Client: Which surface of the target, a DUF2187 family protein from Bacillaceae, does this antibody Fv cover?

The target sequence is MRRVRASIGNHILFKRNGHNILGYVVIVRQNSVVVKIRRDIAERLKYKNEFTVVNHNNYEIIIEKGTVA

The starting design is VH: QVQLVQSGAEVKKPGSSVKVSCKASGGTFRKFIISWVRQAPGQGLEWMGWILVINRYTNYAQKFQGRVIITADESSNTAYMELNSLKSEDTAVYYCAKGQLQRDKSLGVYYFDYEFIWGQGTMVTVSS VL: DIVLTQTPLSLPVSLGDQASISCRSSQSLLSSDGNNYLHWYLQKPGQSPKLLIYKASNRASGVPDRFSGSGSGTDFTLKISRVEAEDLGVYFCSQYRPLGPQTFGAGTKLELK

Predicted complex (target, then binder):
């Protein structure tokens, strides 16, 4: 298994426009996840809402010990 | 081995503020989660908040929302907790504690360990 | 806010006794991922808390197998099958998930009779 995919309810870290962003996974798609980000960060990035899409290759997951299959 | 060294004891008057420092040595400070927890004399533990250093995200306990400010300075490897509008009930030992994040780059994960590394504590006394 | 209620607050024992400590949560700690985010710590006098059990039943590294955790939802138990002198101190339950808010129980003092 090369990379672990995030599940709904995981936190992920990803970069966008030079920012390190924490996202909360709400949807898992074939090639990506949809995450909720903090409102002030979404406003700073000029997003229309608190959700954004992150390709599975472009994030790292914060998980606890013993949760990786 | 990571160590956390906190600033010294303080005696404060009601209505004032205190800012406690927590200097990390070892490890990669940018990757730390720093929590602040207090313990009043003879009492249990009370969580105040945490900061994720890499992006400065904070989460504060509702009880302290509006009175607590948690910050981090990467240039000095130091986290800070400032508590405003002090009352006698704020007399306590204040601890910083580091959550562990271990990176596995090949799997694309950060492992969180529930074992914390604790600072030595800072006694803050609030009295007239 | 989640409230954790520990019982008893004081537990006098003799060495070699079994000990049982209860933690009750005001809200379910069972997440949709099937994990119970309830943890147990021991604080010895003059020391920082040390993790014993995470996610209700998993022993932390280096914790003897005489310690066990059980329970789900709102009711959790820490058991010590044979108390040793090094086990004396204050036991706290705590609830939290990574990057979430945290609360602690009031503590249970395990002490010699």
């Amino acid at each position: 298994m090369r990379r672990v995919r995030a599940s709904i309810g995981n936190h992920i870290l990803f970069k966008r426009n030079g920012h390190n962003i924490l996202g909360y996974v709400v949807i898992v798609r074939q090639n990506s996840v949809v995450v909720k980000i903090r409102r002030d960060i979404a406003e700073r990035l000029k997003y229309k809402n608190e959700f954004t899409v992150v390709n599975h290759n472009n994030y790292e997951i914060i998980i606890e010990k013993g949760t990786v299959a | 081995q990571v160590q956390l060294v906190q600033s010294g004891a303080e005696v404060k008057k009601p209505g004032s503020s205190v800012k406690v420092s927590c200097k990390a040595s070892g490890g990669t400070f940018r990757k730390f989660i720093i929590s602040w927890v207090r313990q009043a004399p003879g009492q249990g533990l009370e969580w105040m908040g945490w900061i994720l250093v890499i992006n400065r995200y904070t989460n504060y306990a509702q009880k302290f929302q509006g009175r607590v400010i948690i910050t981090a300075d990467e240039s000095s490897n130091t986290a800070y907790m400032e508590l405003n509008s002090l009352k006698s009930e704020d007399t306590a030992v204040y601890y910083c504690a580091k959550g562990q994040l271990q990176r596995d780059k090949s799997l694309g994960v950060y492992y969180f360990d529930y074992e914390f590394i604790w600072g030595q504590g800072t006694m803050v006394t609030v009295s007239s | 806010d989640i409230v954790l209620t520990q019982t008893p607050l004081s537990l006098p024992v003799s060495l070699g006794d079994q000990a049982s400590i209860s933690c009750r949560s005001s809200q379910s700690l069972l997440s949709s991922d099937g994990n119970n985010y309830l943890h147990w710590y021991l604080q010895k006098p003059g020391q920082s808390p040390k993790l014993l059990i995470y996610k209700a039943s998993n022993r932390a590294s280096g914790v003897p197998d005489r310690f066990s955790g059980s329970g789900s939802g709102t009711d959790f138990t820490l058991k010590i099958s044979r108390v040793e002198a090094e086990d004396l101190g204050v036991y706290f339950c705590s609830q939290y998930r990574p990057l979430g808010p945290q609360t602690f129980g009031a503590g249970t003092k395990l002490e010699l009779k």

Consultant: It covers a sheet face bearing L13, L22 and I62, the edge strand from E60 to E64, and neighbouring loops. The heavy chain (HC) pairs its CDR-H3 backbone with that strand, while the light chain (LC) sits near E64. Numbering is sequential along each chain. All structures and effects here are computed, and none has experimental confirmation.

Client: With the starting design as the reference, suppose HC Y57→I were present in CDR-H2. Would it be a poorer binder?

Consultant: Yes, a poorer one is predicted. The tyrosine rests against target L22, R38 and I41, whereas the isoleucine variant has no reliable pose. A branched, purely hydrophobic side chain may be a poor neighbour for R38.

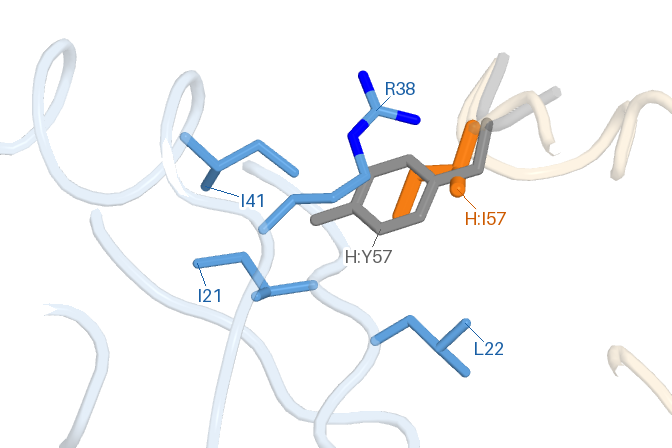
HC Y57→I near target L22, R38 and I41, with the old side chain gray, the new one orange and target residues blue. Only one of the repeated predictions is pictured each time, with dashes for its possible hydrogen bonds; only those that persist from model to model count as bonds in the text.

Client: How does HC Y57→N + HC Y111→E look for binding?

Consultant: Unremarkable, with predicted binding about unchanged. N57 keeps the contact with target L22 and hydrogen-bonds to R38. In CDR-H3, E111 touches target I63 as the tyrosine does, adding K65 and a hydrogen bond to the G66 backbone. These polar contacts may offset the loss of two rings.

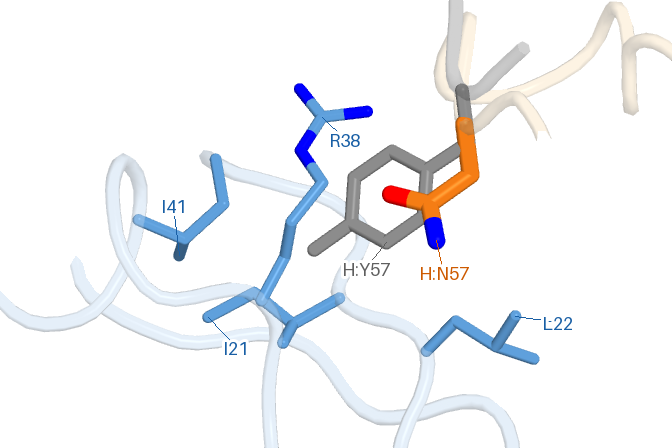
HC Y57→N with target L22, R38 and I41.

Client: Assume LC Y54→W + LC S61→L were introduced. Is binding predicted to drop?

Consultant: No, it should stay level. Neither framework position 54 nor CDR-L2 position 61 holds a steady target contact before or after, so the added bulk apparently has nothing to grip.

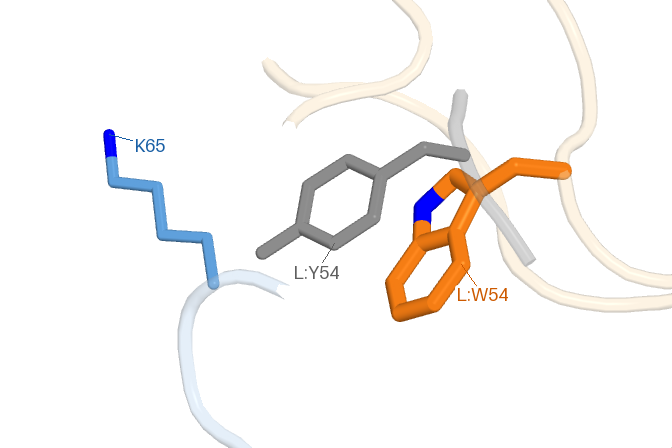
LC Y54→W with target K65.

Client: Does the HC Y57→H variant bind less or more avidly than the reference?

Consultant: About equally, by prediction. Histidine still lies against target L22 and R38, giving up I41 but hydrogen-bonding to R38. Like asparagine, it offers the arginine a polar partner, which isoleucine cannot.

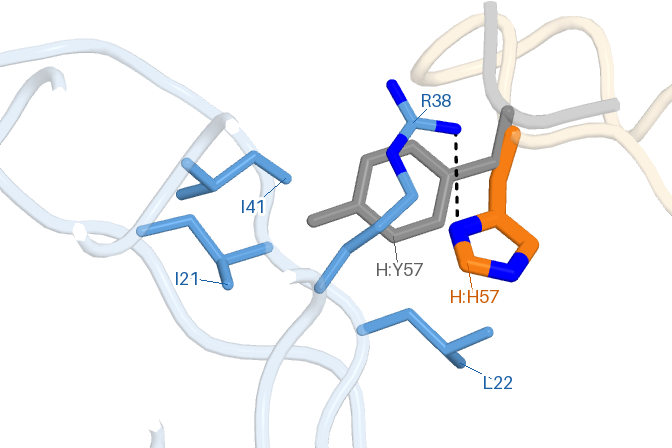
HC Y57→H with target L22, R38 and I41.

Client: Predict the effect of HC L52→E, also in CDR-H2, on complex formation.

Consultant: It is predicted to be disfavoured. The leucine only grazes target L13 and L22, yet with glutamate the complex has no dependable pose. A charge beside those leucines would probably shed water without finding a partner.

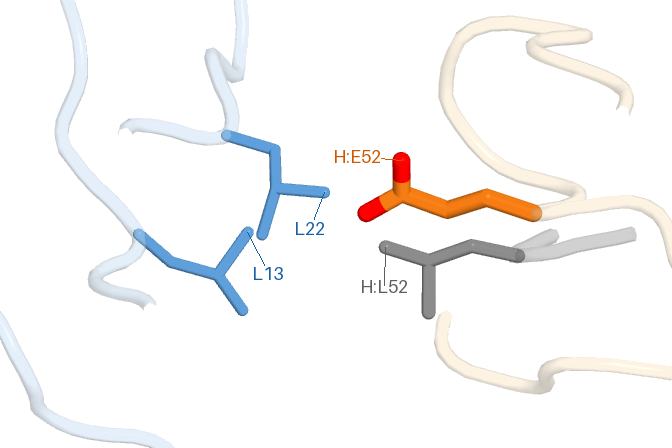
HC L52→E laid onto the earlier design's pose, with target L13 and L22.

Client: Does HC L107→R, in CDR-H3, push affinity up or down?

Consultant: Up, in the prediction, so this becomes the reference. Arginine preserves the leucine's backbone hydrogen bond and packing with target V4, and also reaches M1. Elsewhere, HC Y57 loses target I41. The longer reach may help, but no salt bridge appears to credit the charge.

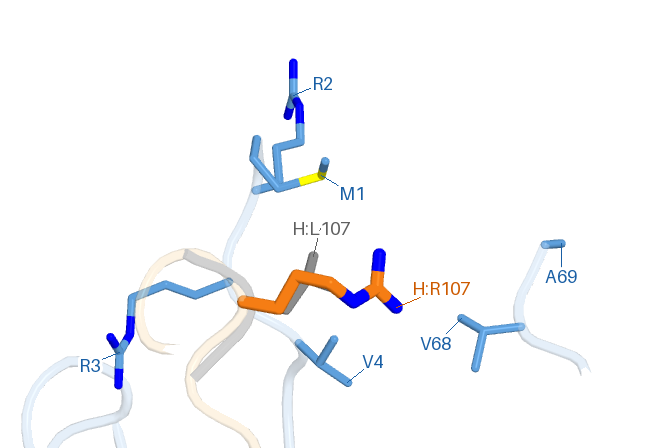
HC L107→R with target M1, R2, R3 and V4.

Client: Suppose the next step adds HC R56→Q in CDR-H2. Would the binder be poorer?

Consultant: No, it is expected to be about as good as before. The arginine only brushes target R38, and glutamine makes no lasting contact, although HC Y57 regains target I41. Removing this positive charge seems to matter little, and the reference keeps R56.

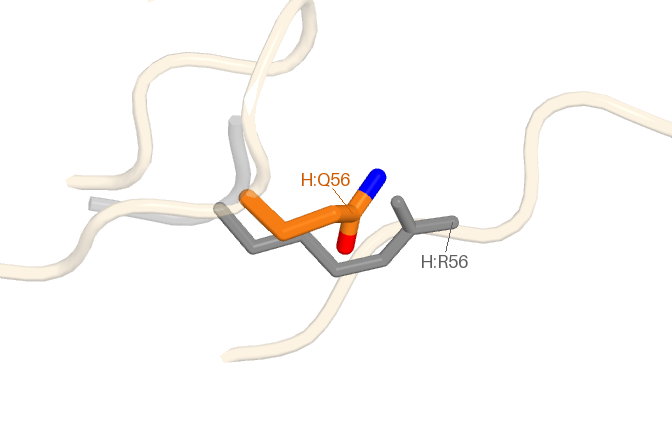
HC R56→Q, with no target residue close enough to be drawn.

Client: How does HC Y111→M + LC L99→N look?

Consultant: Very poor: predicted binding deteriorates sharply. In the reference, Y111 lies against target I63 and K65, while L99 in CDR-L3 covers target H11, L22 and I62. The variant has no trustworthy pose. I suspect the polar asparagine on that largely hydrophobic patch, since position 111 accepts glutamate in an earlier pair, but neither mutation is isolated.

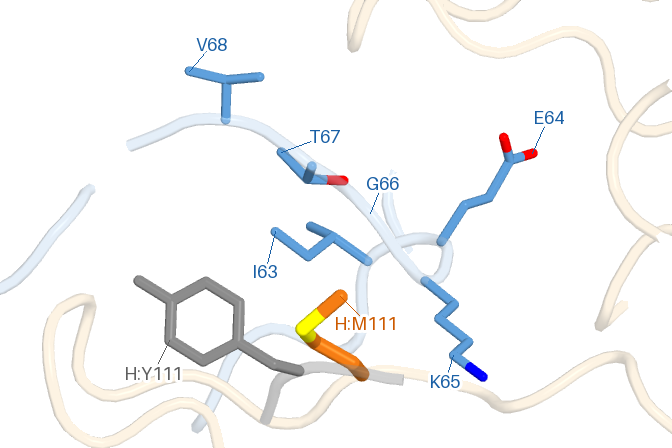
HC Y111→M with target I63, E64, K65 and G66.

Client: Assume LC Y37→I were introduced in CDR-L1. Is binding predicted to drop?

Consultant: No, it is predicted to hold level. Both side chains lean on target E64, so the ring and hydroxyl appear dispensable. HC R107 also loses target M1 without evident cost, which cautions against making much of that contact.

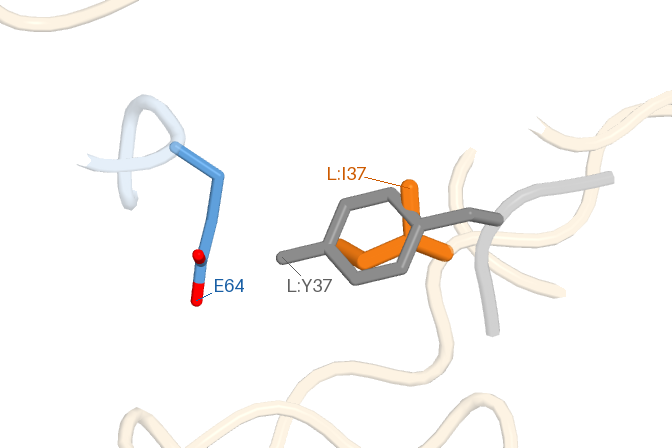
LC Y37→I with target E64.

Client: Does the HC Y114→E variant, altered in CDR-H3, bind less or more avidly?

Consultant: Less avidly, as modelled. Tyrosine lies against target E64, whereas glutamate merely skims K65, and the salt bridge from HC D113 to target K65 disappears. New contacts elsewhere, including HC F112 with target I62 and LC D33 with target T67, do not compensate. Repulsion from E64 is a plausible cause.

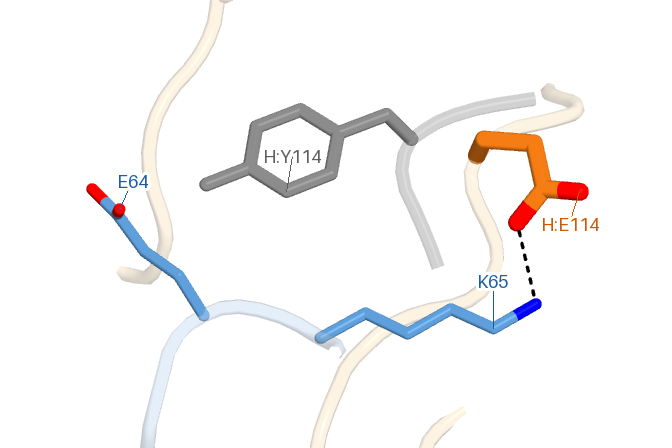
HC Y114→E with target E64 and K65.

Client: Predict what HC N55→A, in CDR-H2, does to complex formation.

Consultant: It is predicted to be favoured, and the mutation joins the reference. Asparagine presses against target N20, while alanine lightly touches L13, N20 and L22. HC I54 gains contact with target N20, though HC V109 loses target I61. A small nonpolar residue may let the loop settle more comfortably on the sheet.

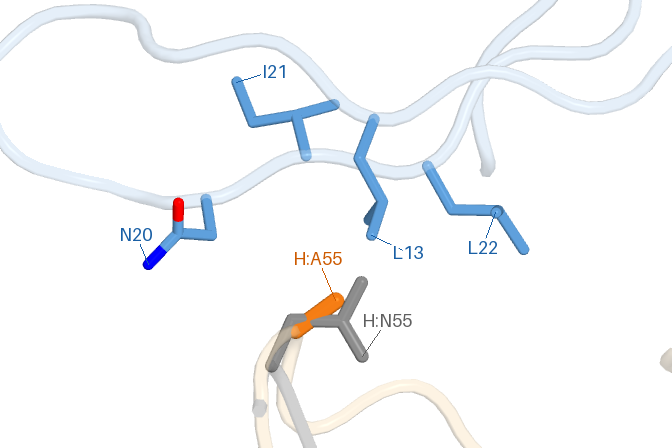
HC N55→A with target L13, N20, I21 and L22.

Client: In your view, does LC K55→R + LC P98→N push affinity up or down?

Consultant: Predicted affinity goes up, and both are carried forward. In CDR-L2, the lysine's hydrogen bond to the target K65 backbone gives way to light arginine contacts with K65, G66 and T67. In CDR-L3, proline simply rests on target E64, whereas the N98 backbone hydrogen-bonds to H11 and E64.

Replacing proline frees a backbone NH, which could explain the gain, but the pair cannot be separated. Meanwhile, HC R103 loses packing against target E60, and HC Y114 loses a hydrogen bond to target E64.

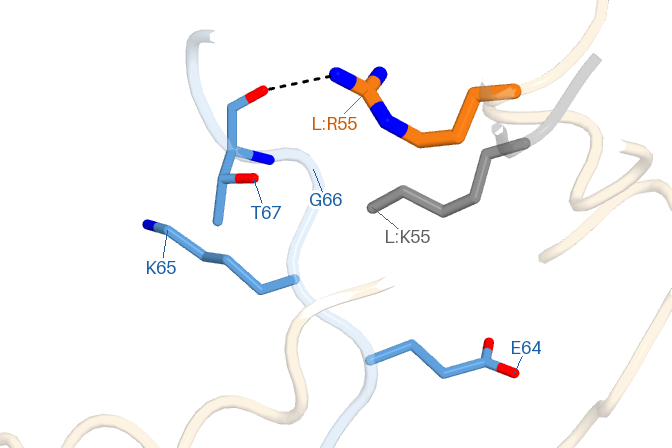
LC K55→R with target E64, K65, G66 and T67.

Client: Suppose HC Y114→E were present in this reference. Would it be a poorer binder?

Consultant: Yes, again a poorer one is predicted. Here the tyrosine only brushes target K65 and T67, and glutamate brushes K65, so direct contacts do not explain the loss. An unwelcome charge near target E64 would fit both steps, as would a role for tyrosine in shaping the loop.

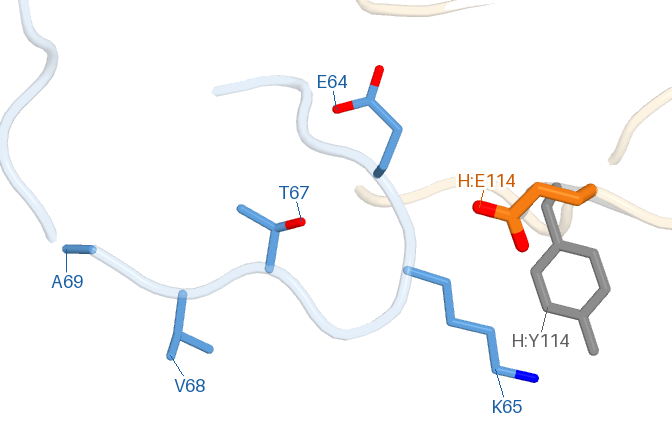
HC Y114→E with target E64, K65 and T67.

Client: How does HC A55→Q look for binding?

Consultant: Very poor, with a large predicted loss. Alanine sits lightly against target L13, N20 and L22, and the glutamine variant finds no convincing pose. Alanine, asparagine and glutamine fare progressively worse as they grow, suggesting a tight space, though polarity may also count.

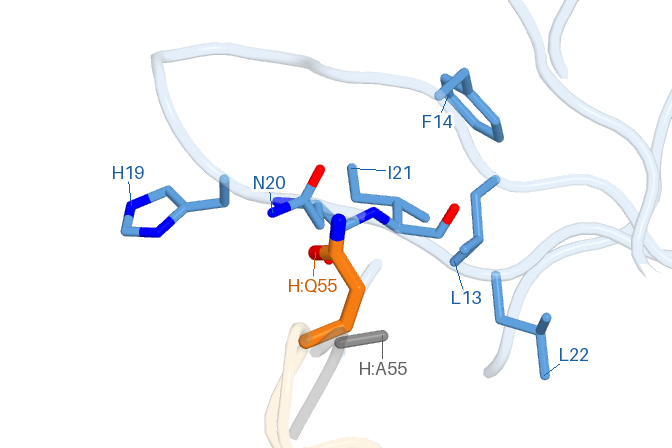
HC A55→Q laid onto the earlier design's pose, with target L13, N20, I21 and L22.

Client: Assume HC R56→S + HC Y57→D were introduced. Is binding predicted to drop?

Consultant: No, it is predicted to rise, and the pair enters the reference. Aspartate keeps the tyrosine's contact with target L22 and turns packing against R38 into a salt bridge. Serine, like the arginine, only grazes R38, and HC W50 gains contact with target L22.

The salt bridge is the likeliest explanation, since uncharged replacements at 57 bring no gain. Still, removing the neighbouring positive charge may help, and aspartate never appears alone.

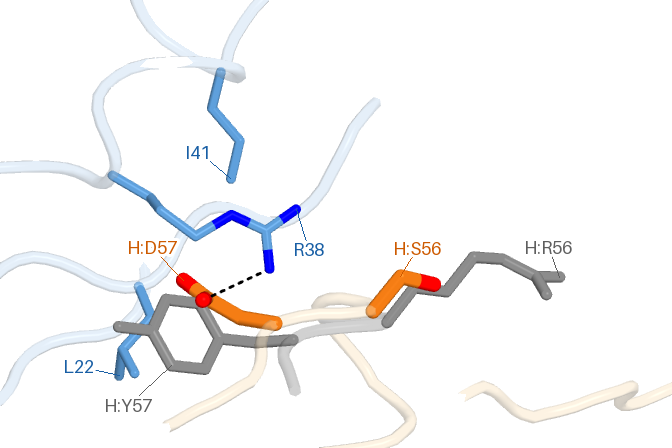
HC R56→S + HC Y57→D with target L22, R38 and I41.

Client: Does the HC S56→D variant bind less or more avidly?

Consultant: About equally avidly, the prediction says. Both residues make only glancing contact with target R38, and no second salt bridge forms. This position seems too peripheral for its charge to matter much.

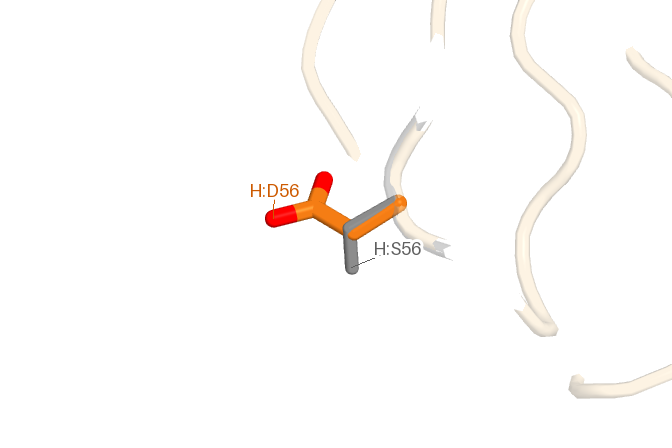
HC S56→D, with no target residue close enough to be drawn.

Client: Predict the effect of HC S106→R, in CDR-H3, on complex formation.

Consultant: It is predicted to be essentially unaffected. Serine skims target R2 and R3, and arginine skims those plus M1. Such loose contact probably leaves room for the charges to avoid one another.

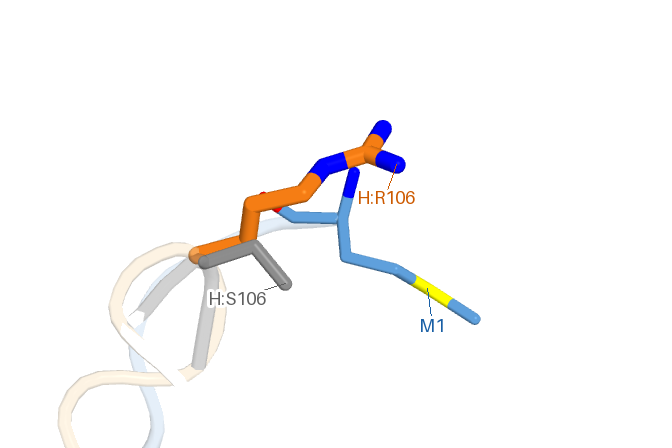
HC S106→R with target M1.

Client: Which design is best overall?

Consultant: The reference carrying HC N55→A + R56→S + Y57→D + L107→R and LC K55→R + P98→N. Its predicted binding is far better than the starting design's, and its interface is modelled with confidence.

The final design is VH: QVQLVQSGAEVKKPGSSVKVSCKASGGTFRKFIISWVRQAPGQGLEWMGWILVIASDTNYAQKFQGRVIITADESSNTAYMELNSLKSEDTAVYYCAKGQLQRDKSRGVYYFDYEFIWGQGTMVTVSS VL: DIVLTQTPLSLPVSLGDQASISCRSSQSLLSSDGNNYLHWYLQKPGQSPKLLIYRASNRASGVPDRFSGSGSGTDFTLKISRVEAEDLGVYFCSQYRNLGPQTFGAGTKLELK

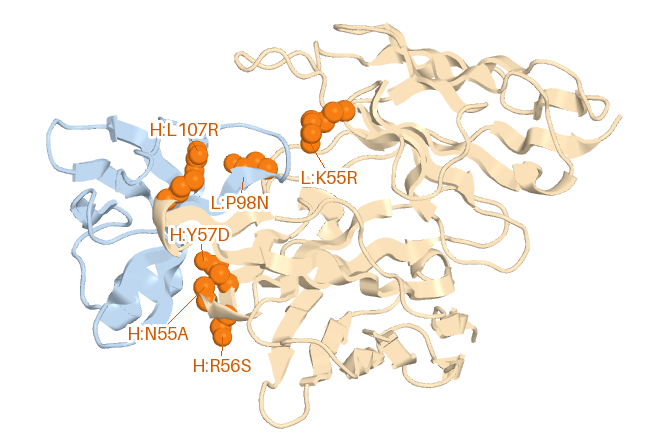
The whole final complex, with the target pale blue, the binder pale orange and side chains that differ from the start as orange spheres.

Client: So what does this target want from a binder?

Consultant: The predictions favour keeping the backbone pairing of HC G108, Y110 and F112 with target I61, I63 and K65, and of HC R107 with target V4. Around it, HC V109 and Y111 cover target I63, and HC R103 forms a salt bridge with target E60. The patch of target L13, L22 and I62 suits hydrophobic side chains, supplied by HC W50, L52, I54 and Y110 and LC L99.

They also favour a small residue at HC 55, arginine over leucine at HC 107, and tyrosine at HC 114 beside target E64. Aspartate at HC 57, facing target R38, is favoured together with serine at 56. Likewise, LC R55 and N98 are favoured as a pair, hydrogen-bonding in the final model to the target backbone at K65 and G9, respectively.

They disfavour glutamate at HC 52 or 114, glutamine at HC 55, isoleucine at HC 57, and HC M111 combined with LC N99. Extra bulk or charge at positions with little or no target contact brings no predicted gain.